This report follows a nanobody, a single-domain antibody fragment, as replacements are made against the antitoxin component of a bacterial toxin-antitoxin system, a ribbon-helix-helix domain protein. Structures and outcomes alike come from computational prediction, not measurement, and real binding may differ. Each candidate is compared with the incumbent, the best design so far, and replaces it only if it is predicted to do better. Residues are numbered sequentially along each chain.

Target sequence: MDKKKQMIEYMVQDLIEIISETQNLEYENAMNLLYNSEIYNKLLDIETGLYRESPAYVYGLLQDEFNFGHIIQAEM

Starting nanobody: QVKLEESGGGLVQAGGSLRLSCAASERRLSLYLMAWFRQAPGAEREFVAVINVLGTETYYADSVKGRFTISRDNAKVTVYLQMNNLKREDTAVYFCAVGGIGINIFSPEDYAYWGQGTQVTVSS

A model of the two together, with the target as the first chain:
């Protein structure tokens, strides 16, 4: 069943767009920022459930990782 | 284009309180962390407080801990600073600022957009 994988793919696309807009970054650079994050690894792990959250919420976690050095949702 | 507008400054007696507000002109700024800095005459701009995008984490300068509270309302794209038990050393121009990913949250140079500032004067 690929519905969870599809939800993850939509989340990744939304996150790259948010990063590109907020950071004024080209798509490739926004993509590299996301792919190098621990939040991305957590998103791929279905057990975390991040794929069910809003893009804004997951982006907030991503920003916290880079700005505060921790992932708030690490205990899910 | 992007505008941050502070309000709520003024003259207050020591021990008093003020609440500062800073409204952002664009909705997308709800996806930024929000901070307050201040600058006293003859000094460098110094960090006061910051709140993350989700509103779940805050940091304060040691000099204001326990007296100041930062909060945000993302529906209004607005950040607040509640200042209690004000002291003469709190006299400064207070600036709001917003920042993106991968910044030093304590460094004013890393913040993307700034307000014009609001004066707070604490009299004895």
């Amino acid at each position: 069943m690929d519905k969870k994988k599809q939800m993850i793919e939509y989340m990744v696309q939304d996150l790259i767009e948010i990063i590109s807009e907020t950071q004024n970054l080209e798509y490739e650079n926004a993509m590299n920022l996301l792919y190098n994050s621990e939040i991305y690894n957590k998103l791929l792990d279905i057990e975390t459930g991040l794929y069910r959250e809003s893009p804004a919420y997951v982006y907030g976690l991503l920003q916290d990782e880079f700005n505060f050095g921790h992932i708030i949702q690490a205990e899910m | 284009q992007v505008k941050l507008e502070e309000s709520g400054g003024g003259l207050v007696q020591a021990g008093g309180s003020l609440r500062l507000s800073c409204a952002a002109s664009e909705r997308r700024l709800s996806l930024y962390l929000m901070a307050w800095f201040r600058q006293a005459p003859g000094a460098e701009r110094e960090f006061v407080a910051v709140i993350n995008v989700l509103g779940t984490e805050t940091y304060y300068a040691d000099s204001v801990k326990g007296r100041f509270t930062i909060s945000r309302d993302n529906a209004k794209v607005t950040v607040y600073l509640q200042m209690n038990n004000l002291k003469r050393e709190d006299t400064a121009v207070y600036f709001c600022a917003v920042g993106g990913i991968g910044i030093n949250i304590f460094s004013p140079e890393d913040y993307a957009y700034w307000g014009q500032g609001t004066q707070v004067t604490v009299s004895s």

In the starting model, the nanobody sits mainly on target helices, touching residues 18 to 33 and 56 to 68, with Ile72 in a nearby loop. From CDR1, Leu31 packs against target Thr22 and Tyr59, the Tyr32 side chain hydrogen-bonds to the backbone of Thr22, and Leu33 packs on Phe68. In CDR2, Asn52 hydrogen-bonds to target Asp64, while Leu54 covers Tyr57, Gly60 and Leu61. CDR3 places Ile101 in a largely greasy pocket formed by target Leu33, Tyr59, Leu62 and Phe66, with Gln23 and Gln63 alongside.

The first candidate combines Asn52 to Val, Ile101 to Ser and Ile105 to His. It is predicted to impair binding severely, and the model finds no reliable placement for it. In the incumbent, Asn52 bonds to target Asp64, Ile101 fills the pocket and Ile105 rests on Phe68. A likely reason is that small, polar serine cannot replace isoleucine's greasy contact, though the three effects are not separated.

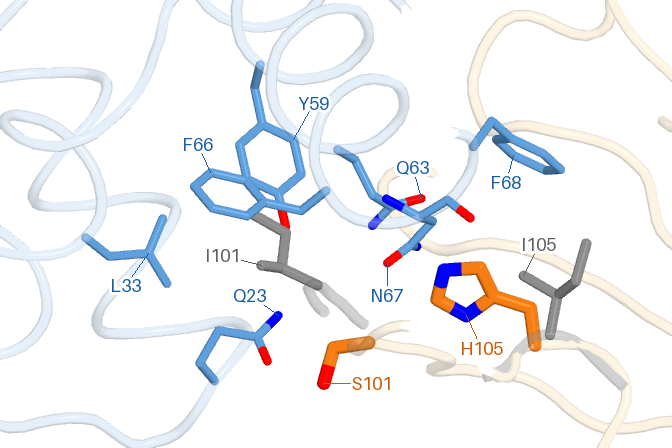
Binder replacements Ile101 to Ser and Ile105 to His, laid onto the earlier pose near target Leu33, Tyr59, Phe66 and Phe68, with old side chains gray, new ones orange and target residues blue. Dashes in these pictures mark polar contacts in a single prediction; the text follows the consensus of the predictions, so the two can differ.

The next candidate carries Leu54 to Val, Gly100 to Trp and Gly102 to Ser. The modelled interaction becomes far weaker, again without a trustworthy pose. Both glycines had offered backbone hydrogen bonds to target Asn67, and Leu54 had packed on Tyr57, Gly60 and Leu61. Tryptophan's bulk probably disturbs the tight CDR3 backbone, but the shortened residue 54 may contribute.

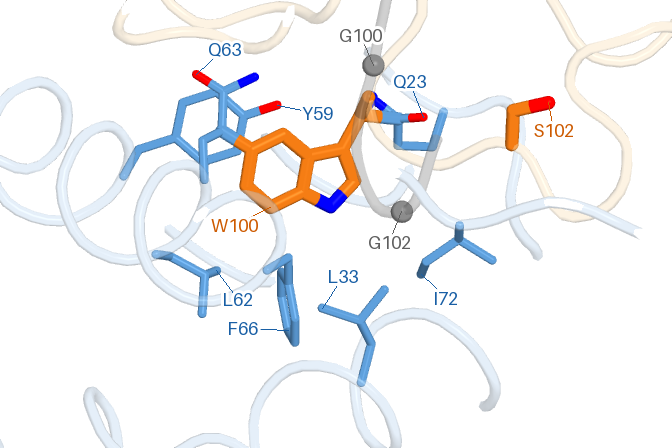
Binder replacements Gly100 to Trp and Gly102 to Ser near target Leu33, Leu62, Gln63 and Phe66.

Arg28 to Glu is then paired with Gly99 to Asn. This candidate is predicted to impair binding by a wide margin. Neither original residue does much: Arg28 lies at the edge near target Glu21, and Gly99 only grazes Gln63. Placing a negative charge near Glu21 may be unfavourable, but the asparagine could equally be at fault.

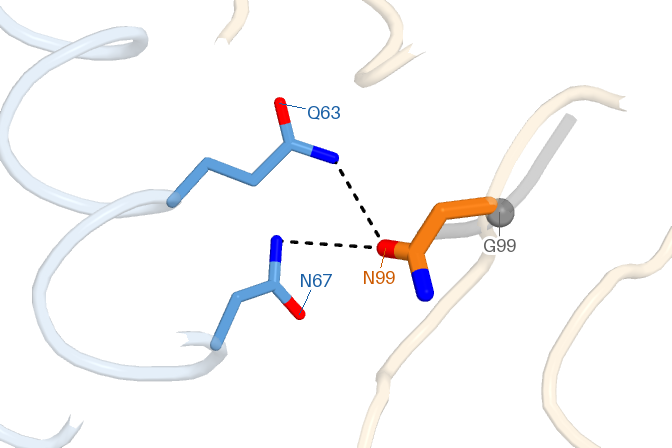
Binder replacement Gly99 to Asn beside target Gln63 and Asn67.

Two neighbours in CDR1 change together in the following candidate, Leu31 to Ile and Tyr32 to Phe. Predicted binding drops sharply, and the pose is lost. Leu31 had packed on target Thr22 and Tyr59, while Tyr32 had held the backbone of Thr22 through its side chain. Phenylalanine cannot make that hydrogen bond, yet isoleucine's different shape may matter as much; the pair leaves this open.

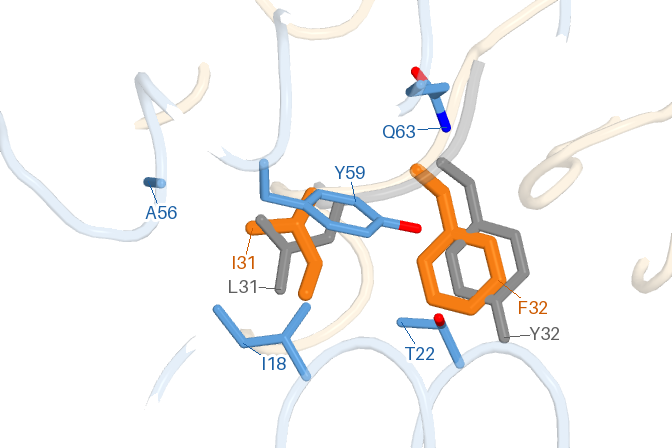
Binder replacements Leu31 to Ile and Tyr32 to Phe near target Ile18, Thr22, Ala56 and Tyr59.

In CDR2, Leu54 to Ile is joined by Tyr59 to Ala. The outcome is a large predicted loss of binding. The incumbent's Tyr59 lies against target Phe68, and alanine is too small to keep much of that contact. This probably hurts, although the altered shape at residue 54, facing target Tyr57, Gly60 and Leu61, cannot be excluded.

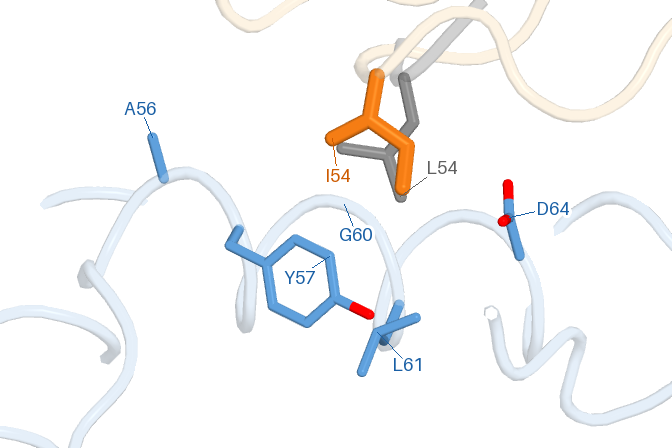
Binder replacement Leu54 to Ile near target Tyr57, Gly60 and Leu61.

Arg28 to Gln, Leu33 to Asn and Gly99 to Ala make up the next candidate. It, too, is modelled as a far weaker binder with no dependable pose. Leu33 is the only one of the three with firm contacts, packing on target Phe68 and bonding to Gln63 through its backbone. Polar asparagine is plausibly a poor partner for the phenylalanine, but the test does not isolate it.

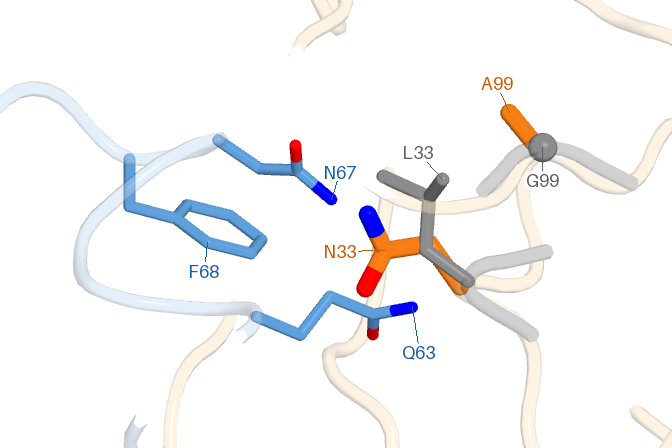
Binder replacements Leu33 to Asn and Gly99 to Ala near target Gln63, Asn67 and Phe68.

Another CDR2 candidate brings in Asn52 to Leu, Leu54 to Phe and Tyr59 to Phe. The modelled interaction gets much weaker. Leucine at position 52 cannot form the hydrogen bond that asparagine makes to target Asp64, which may explain part of the loss; the shares of the other two replacements are unknown.

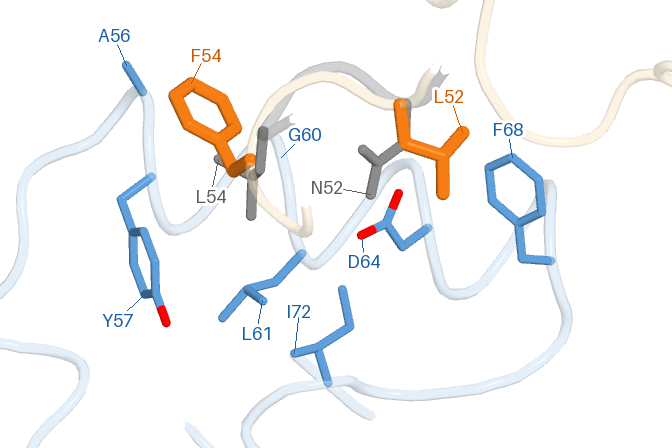
Binder replacements Asn52 to Leu and Leu54 to Phe, laid onto the earlier pose near target Tyr57, Gly60, Leu61 and Asp64.

CDR3 alone is altered when Gly100 to Lys accompanies Ile101 to Phe. Binding is predicted to be impaired plainly, though not drastically. Phenylalanine stays greasy but is bulkier than isoleucine, and may not fit among target Leu33, Tyr59, Leu62 and Phe66. The long lysine added at glycine 100 is an equally possible cause.

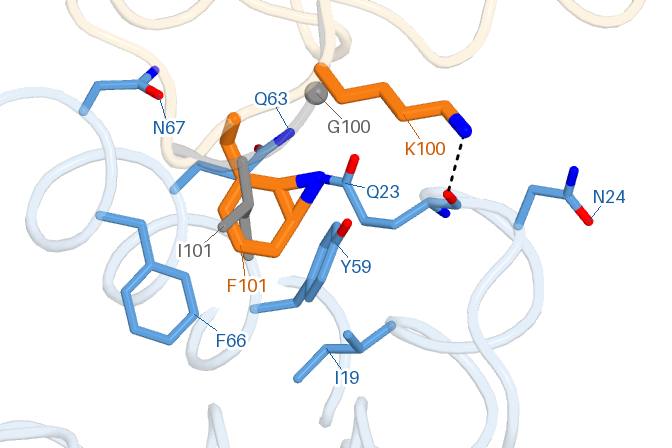
Binder replacements Gly100 to Lys and Ile101 to Phe near target Gln23, Tyr59, Phe66 and Asn67.

Tyr32 to Met is tried with Gly99 to Asn. The result is a plain predicted weakening. Methionine gives up tyrosine's side-chain hydrogen bond to the backbone of target Thr22, a possible reason for the decline, while the asparagine adds bulk where glycine had only skimmed Gln63.

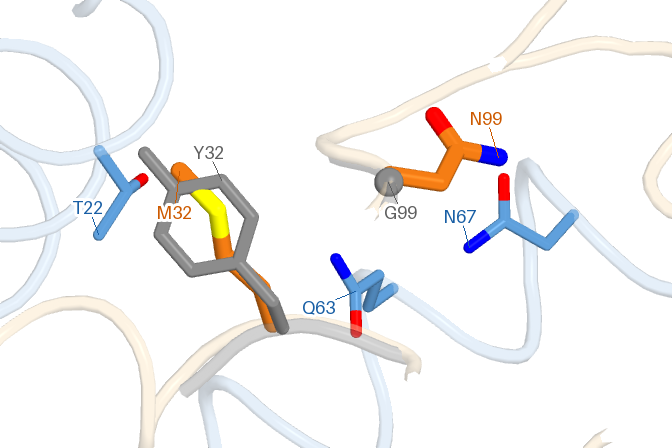
Binder replacements Tyr32 to Met and Gly99 to Asn near target Thr22, Gln63 and Asn67.

The next candidate contains Glu57 to Ser, Gly100 to Pro and Ile105 to Val. It is predicted to impair binding, by a moderate step. Glu57 makes only light contact with target His70 and Ile72, so more may rest on CDR3. Proline has no backbone hydrogen to donate and is rigid, making it a doubtful substitute for glycine 100, but its effect is not tested alone.

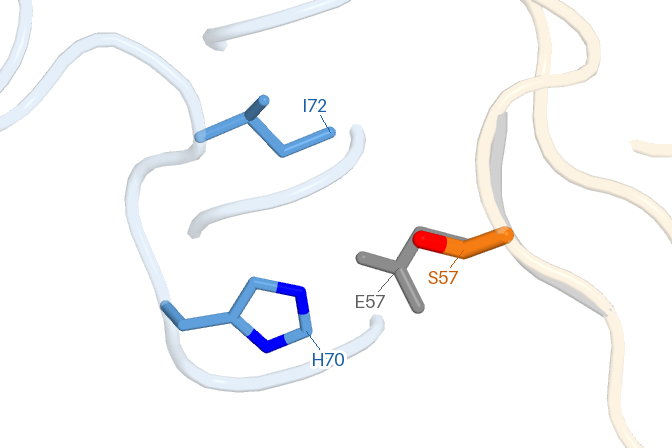
Binder replacement Glu57 to Ser, laid onto the earlier pose near target His70 and Ile72.

Val53 to Ile and Ile101 to Leu are combined next. This candidate is predicted to improve binding and becomes the incumbent, carrying both replacements forward. Ile53 keeps its packing on target Gly60 and Gln63 and adds Tyr59, perhaps because it is slightly larger. Leu101 retains every contact of the old isoleucine. Elsewhere, Leu31 loses its packing on Thr22 and its backbone bond to Gln63, so the gain is not uniform, and neither replacement can claim it alone.

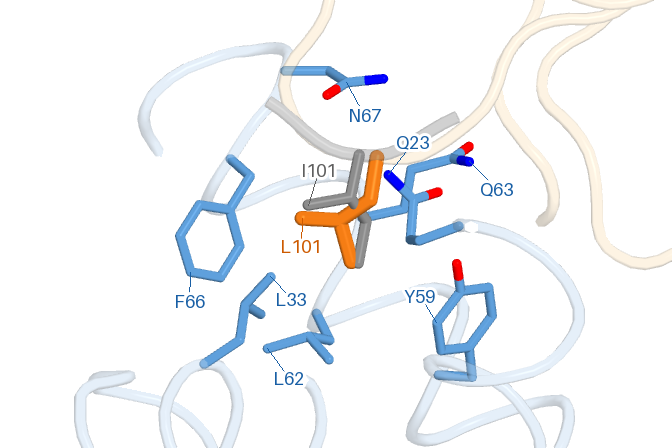
Binder replacement Ile101 to Leu near target Leu33, Tyr59, Leu62 and Phe66.

Against this new incumbent, Leu31 to Ile, Gly99 to Gln and Ile103 to Phe are introduced together. Predicted binding falls heavily. Leu31 now packs on target Ile18, Ala56 and Tyr59, and Ile103 uses its backbone to bond to Asn67. The added bulk at positions 99 and 103 may upset CDR3, but no single culprit can be named.

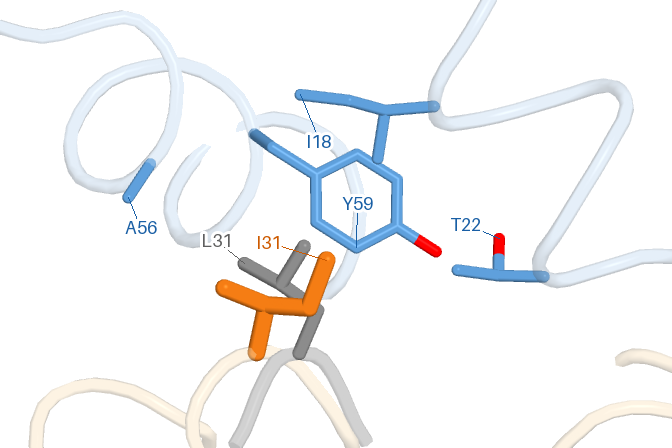
Binder replacement Leu31 to Ile near target Ile18, Ala56 and Tyr59.

Leu31 to Thr, Leu54 to Val and Leu101 to Ile follow as a set, the last restoring the starting residue. The modelled interaction becomes far weaker. Threonine is smaller and more polar than the leucine that meets Ile18, Ala56 and Tyr59, while valine is shorter than the leucine covering target Tyr57 and Leu61. Reduced greasy contact is a reasonable inference, shared among the replacements.

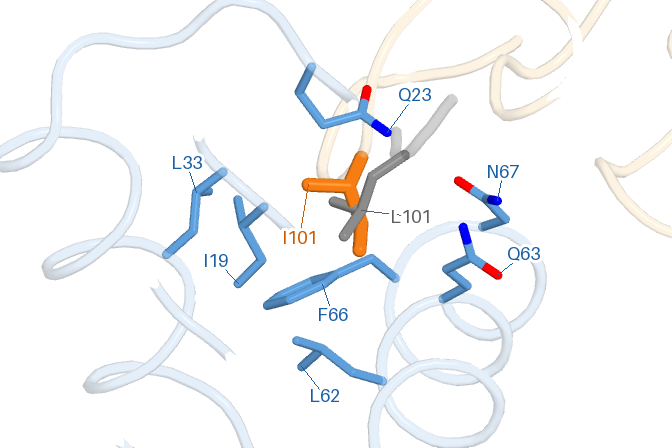
Binder replacement Leu101 to Ile near target Leu33, Leu62, Gln63 and Phe66.

Arg28 to Val, Tyr32 to Phe and Glu57 to Ile form the next candidate. It is predicted to improve binding by a large margin, and all three replacements join the incumbent. Ile57 gives up a hydrogen bond to target His70 but packs on Asp64, Phe68 and Ile72, a likely benefit given the greasy neighbours. Phe32 still packs on Thr22 without the old hydrogen bond, and Val28 makes only marginal contact. The gain belongs to the set.

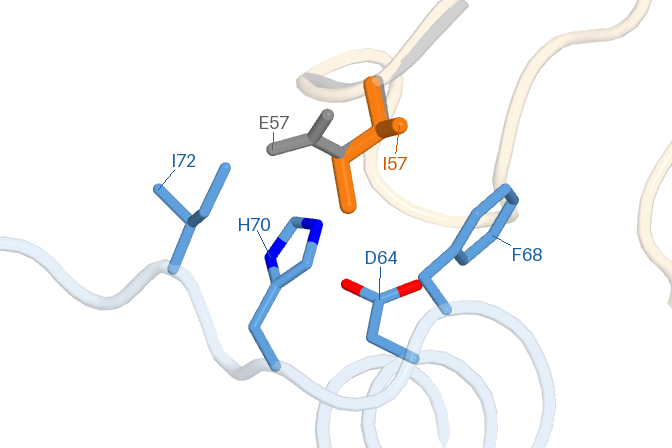
Binder replacement Glu57 to Ile near target Asp64, Phe68, His70 and Ile72.

Two of those positions change again in Phe32 to Met and Ile57 to Phe, together with Gly100 to Gln. This candidate is predicted to impair binding greatly, and its pose is unreliable. Phenylalanine at 57 may be too bulky for the space isoleucine occupies beside target Phe68 and Ile72, though glutamine at 100 also places a side chain where glycine had none.

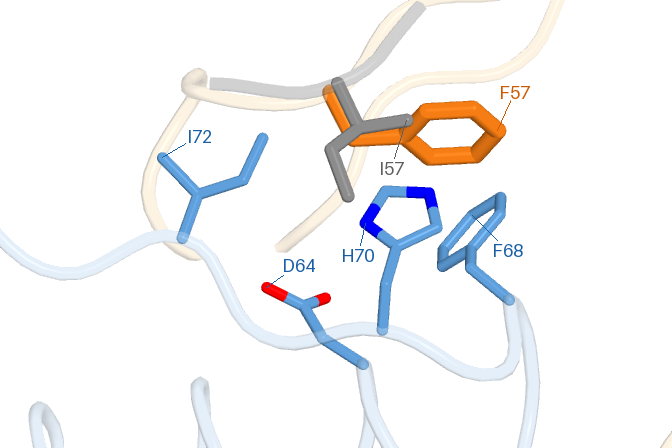
Binder replacement Ile57 to Phe, laid onto the earlier pose near target Asp64, Phe68 and Ile72.

Leu54 to Phe is next paired with Gly102 to Tyr. The modelled interaction is much weaker, even though the model does place this candidate. Phe54 keeps leucine's contacts and adds target Asp64; Tyr102 keeps its backbone bond to Asn67 and adds Phe66. Leu31 loses Ala56 and Leu101 loses the target's Leu33, but the listed contacts do not explain so large a fall.

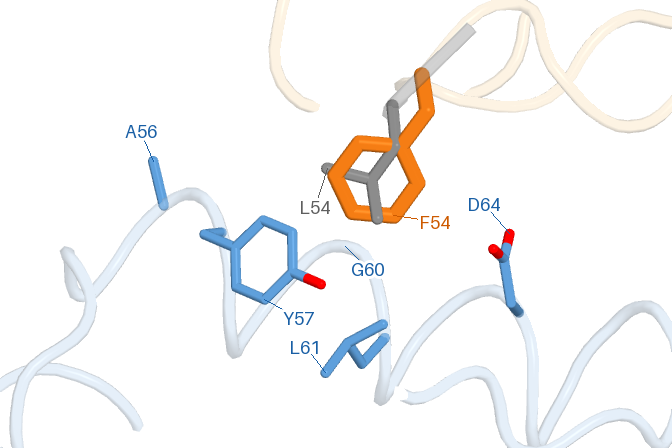
Binder replacement Leu54 to Phe near target Ala56, Tyr57, Leu61 and Asp64.

The best design overall is therefore the incumbent with Arg28 to Val, Tyr32 to Phe, Val53 to Ile, Glu57 to Ile and Ile101 to Leu, predicted to bind far better than the starting nanobody.

Final nanobody: QVKLEESGGGLVQAGGSLRLSCAASERVLSLFLMAWFRQAPGAEREFVAVINILGTITYYADSVKGRFTISRDNAKVTVYLQMNNLKREDTAVYFCAVGGLGINIFSPEDYAYWGQGTQVTVSS

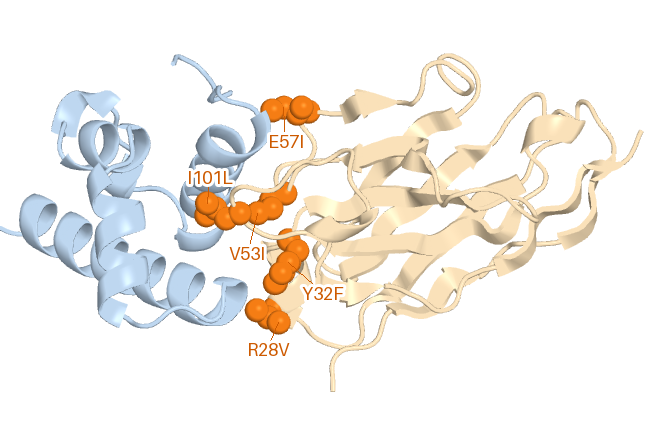
The whole final complex, with the target pale blue, the binder pale orange and the side chains that differ from the start shown as orange spheres.

For this target, the predictions favor a greasy binder surface with a few well-placed polar contacts. Binder residue 101 is central: leucine serves well in the pocket of target Leu33, Tyr59, Leu62 and Phe66, while candidates with serine or phenylalanine there fare worse. Leucine is also the safest choice at 31, 33 and 54; every candidate altering them declines, though always alongside other replacements. At 53 and 57, isoleucine appears in the improved designs, whereas serine or phenylalanine at 57 accompanies losses. Position 32 accepts phenylalanine in the best design, so tyrosine's hydrogen bond is not essential, but methionine does poorly in both its combinations.

Asn52 is worth keeping for its bond to target Asp64, and Tyr59 of the binder for its packing on Phe68. Glycines 99, 100 and 102 are best left alone, since every candidate that fills them is predicted to weaken binding, and the last two bond to target Asn67 through their backbones. What to avoid, then, is polarity in the greasy pocket, bulk on the CDR3 glycines and the assumption that more contacts mean a stronger binder. Because replacements were always made in groups, these are preferences, not proven rules for single positions.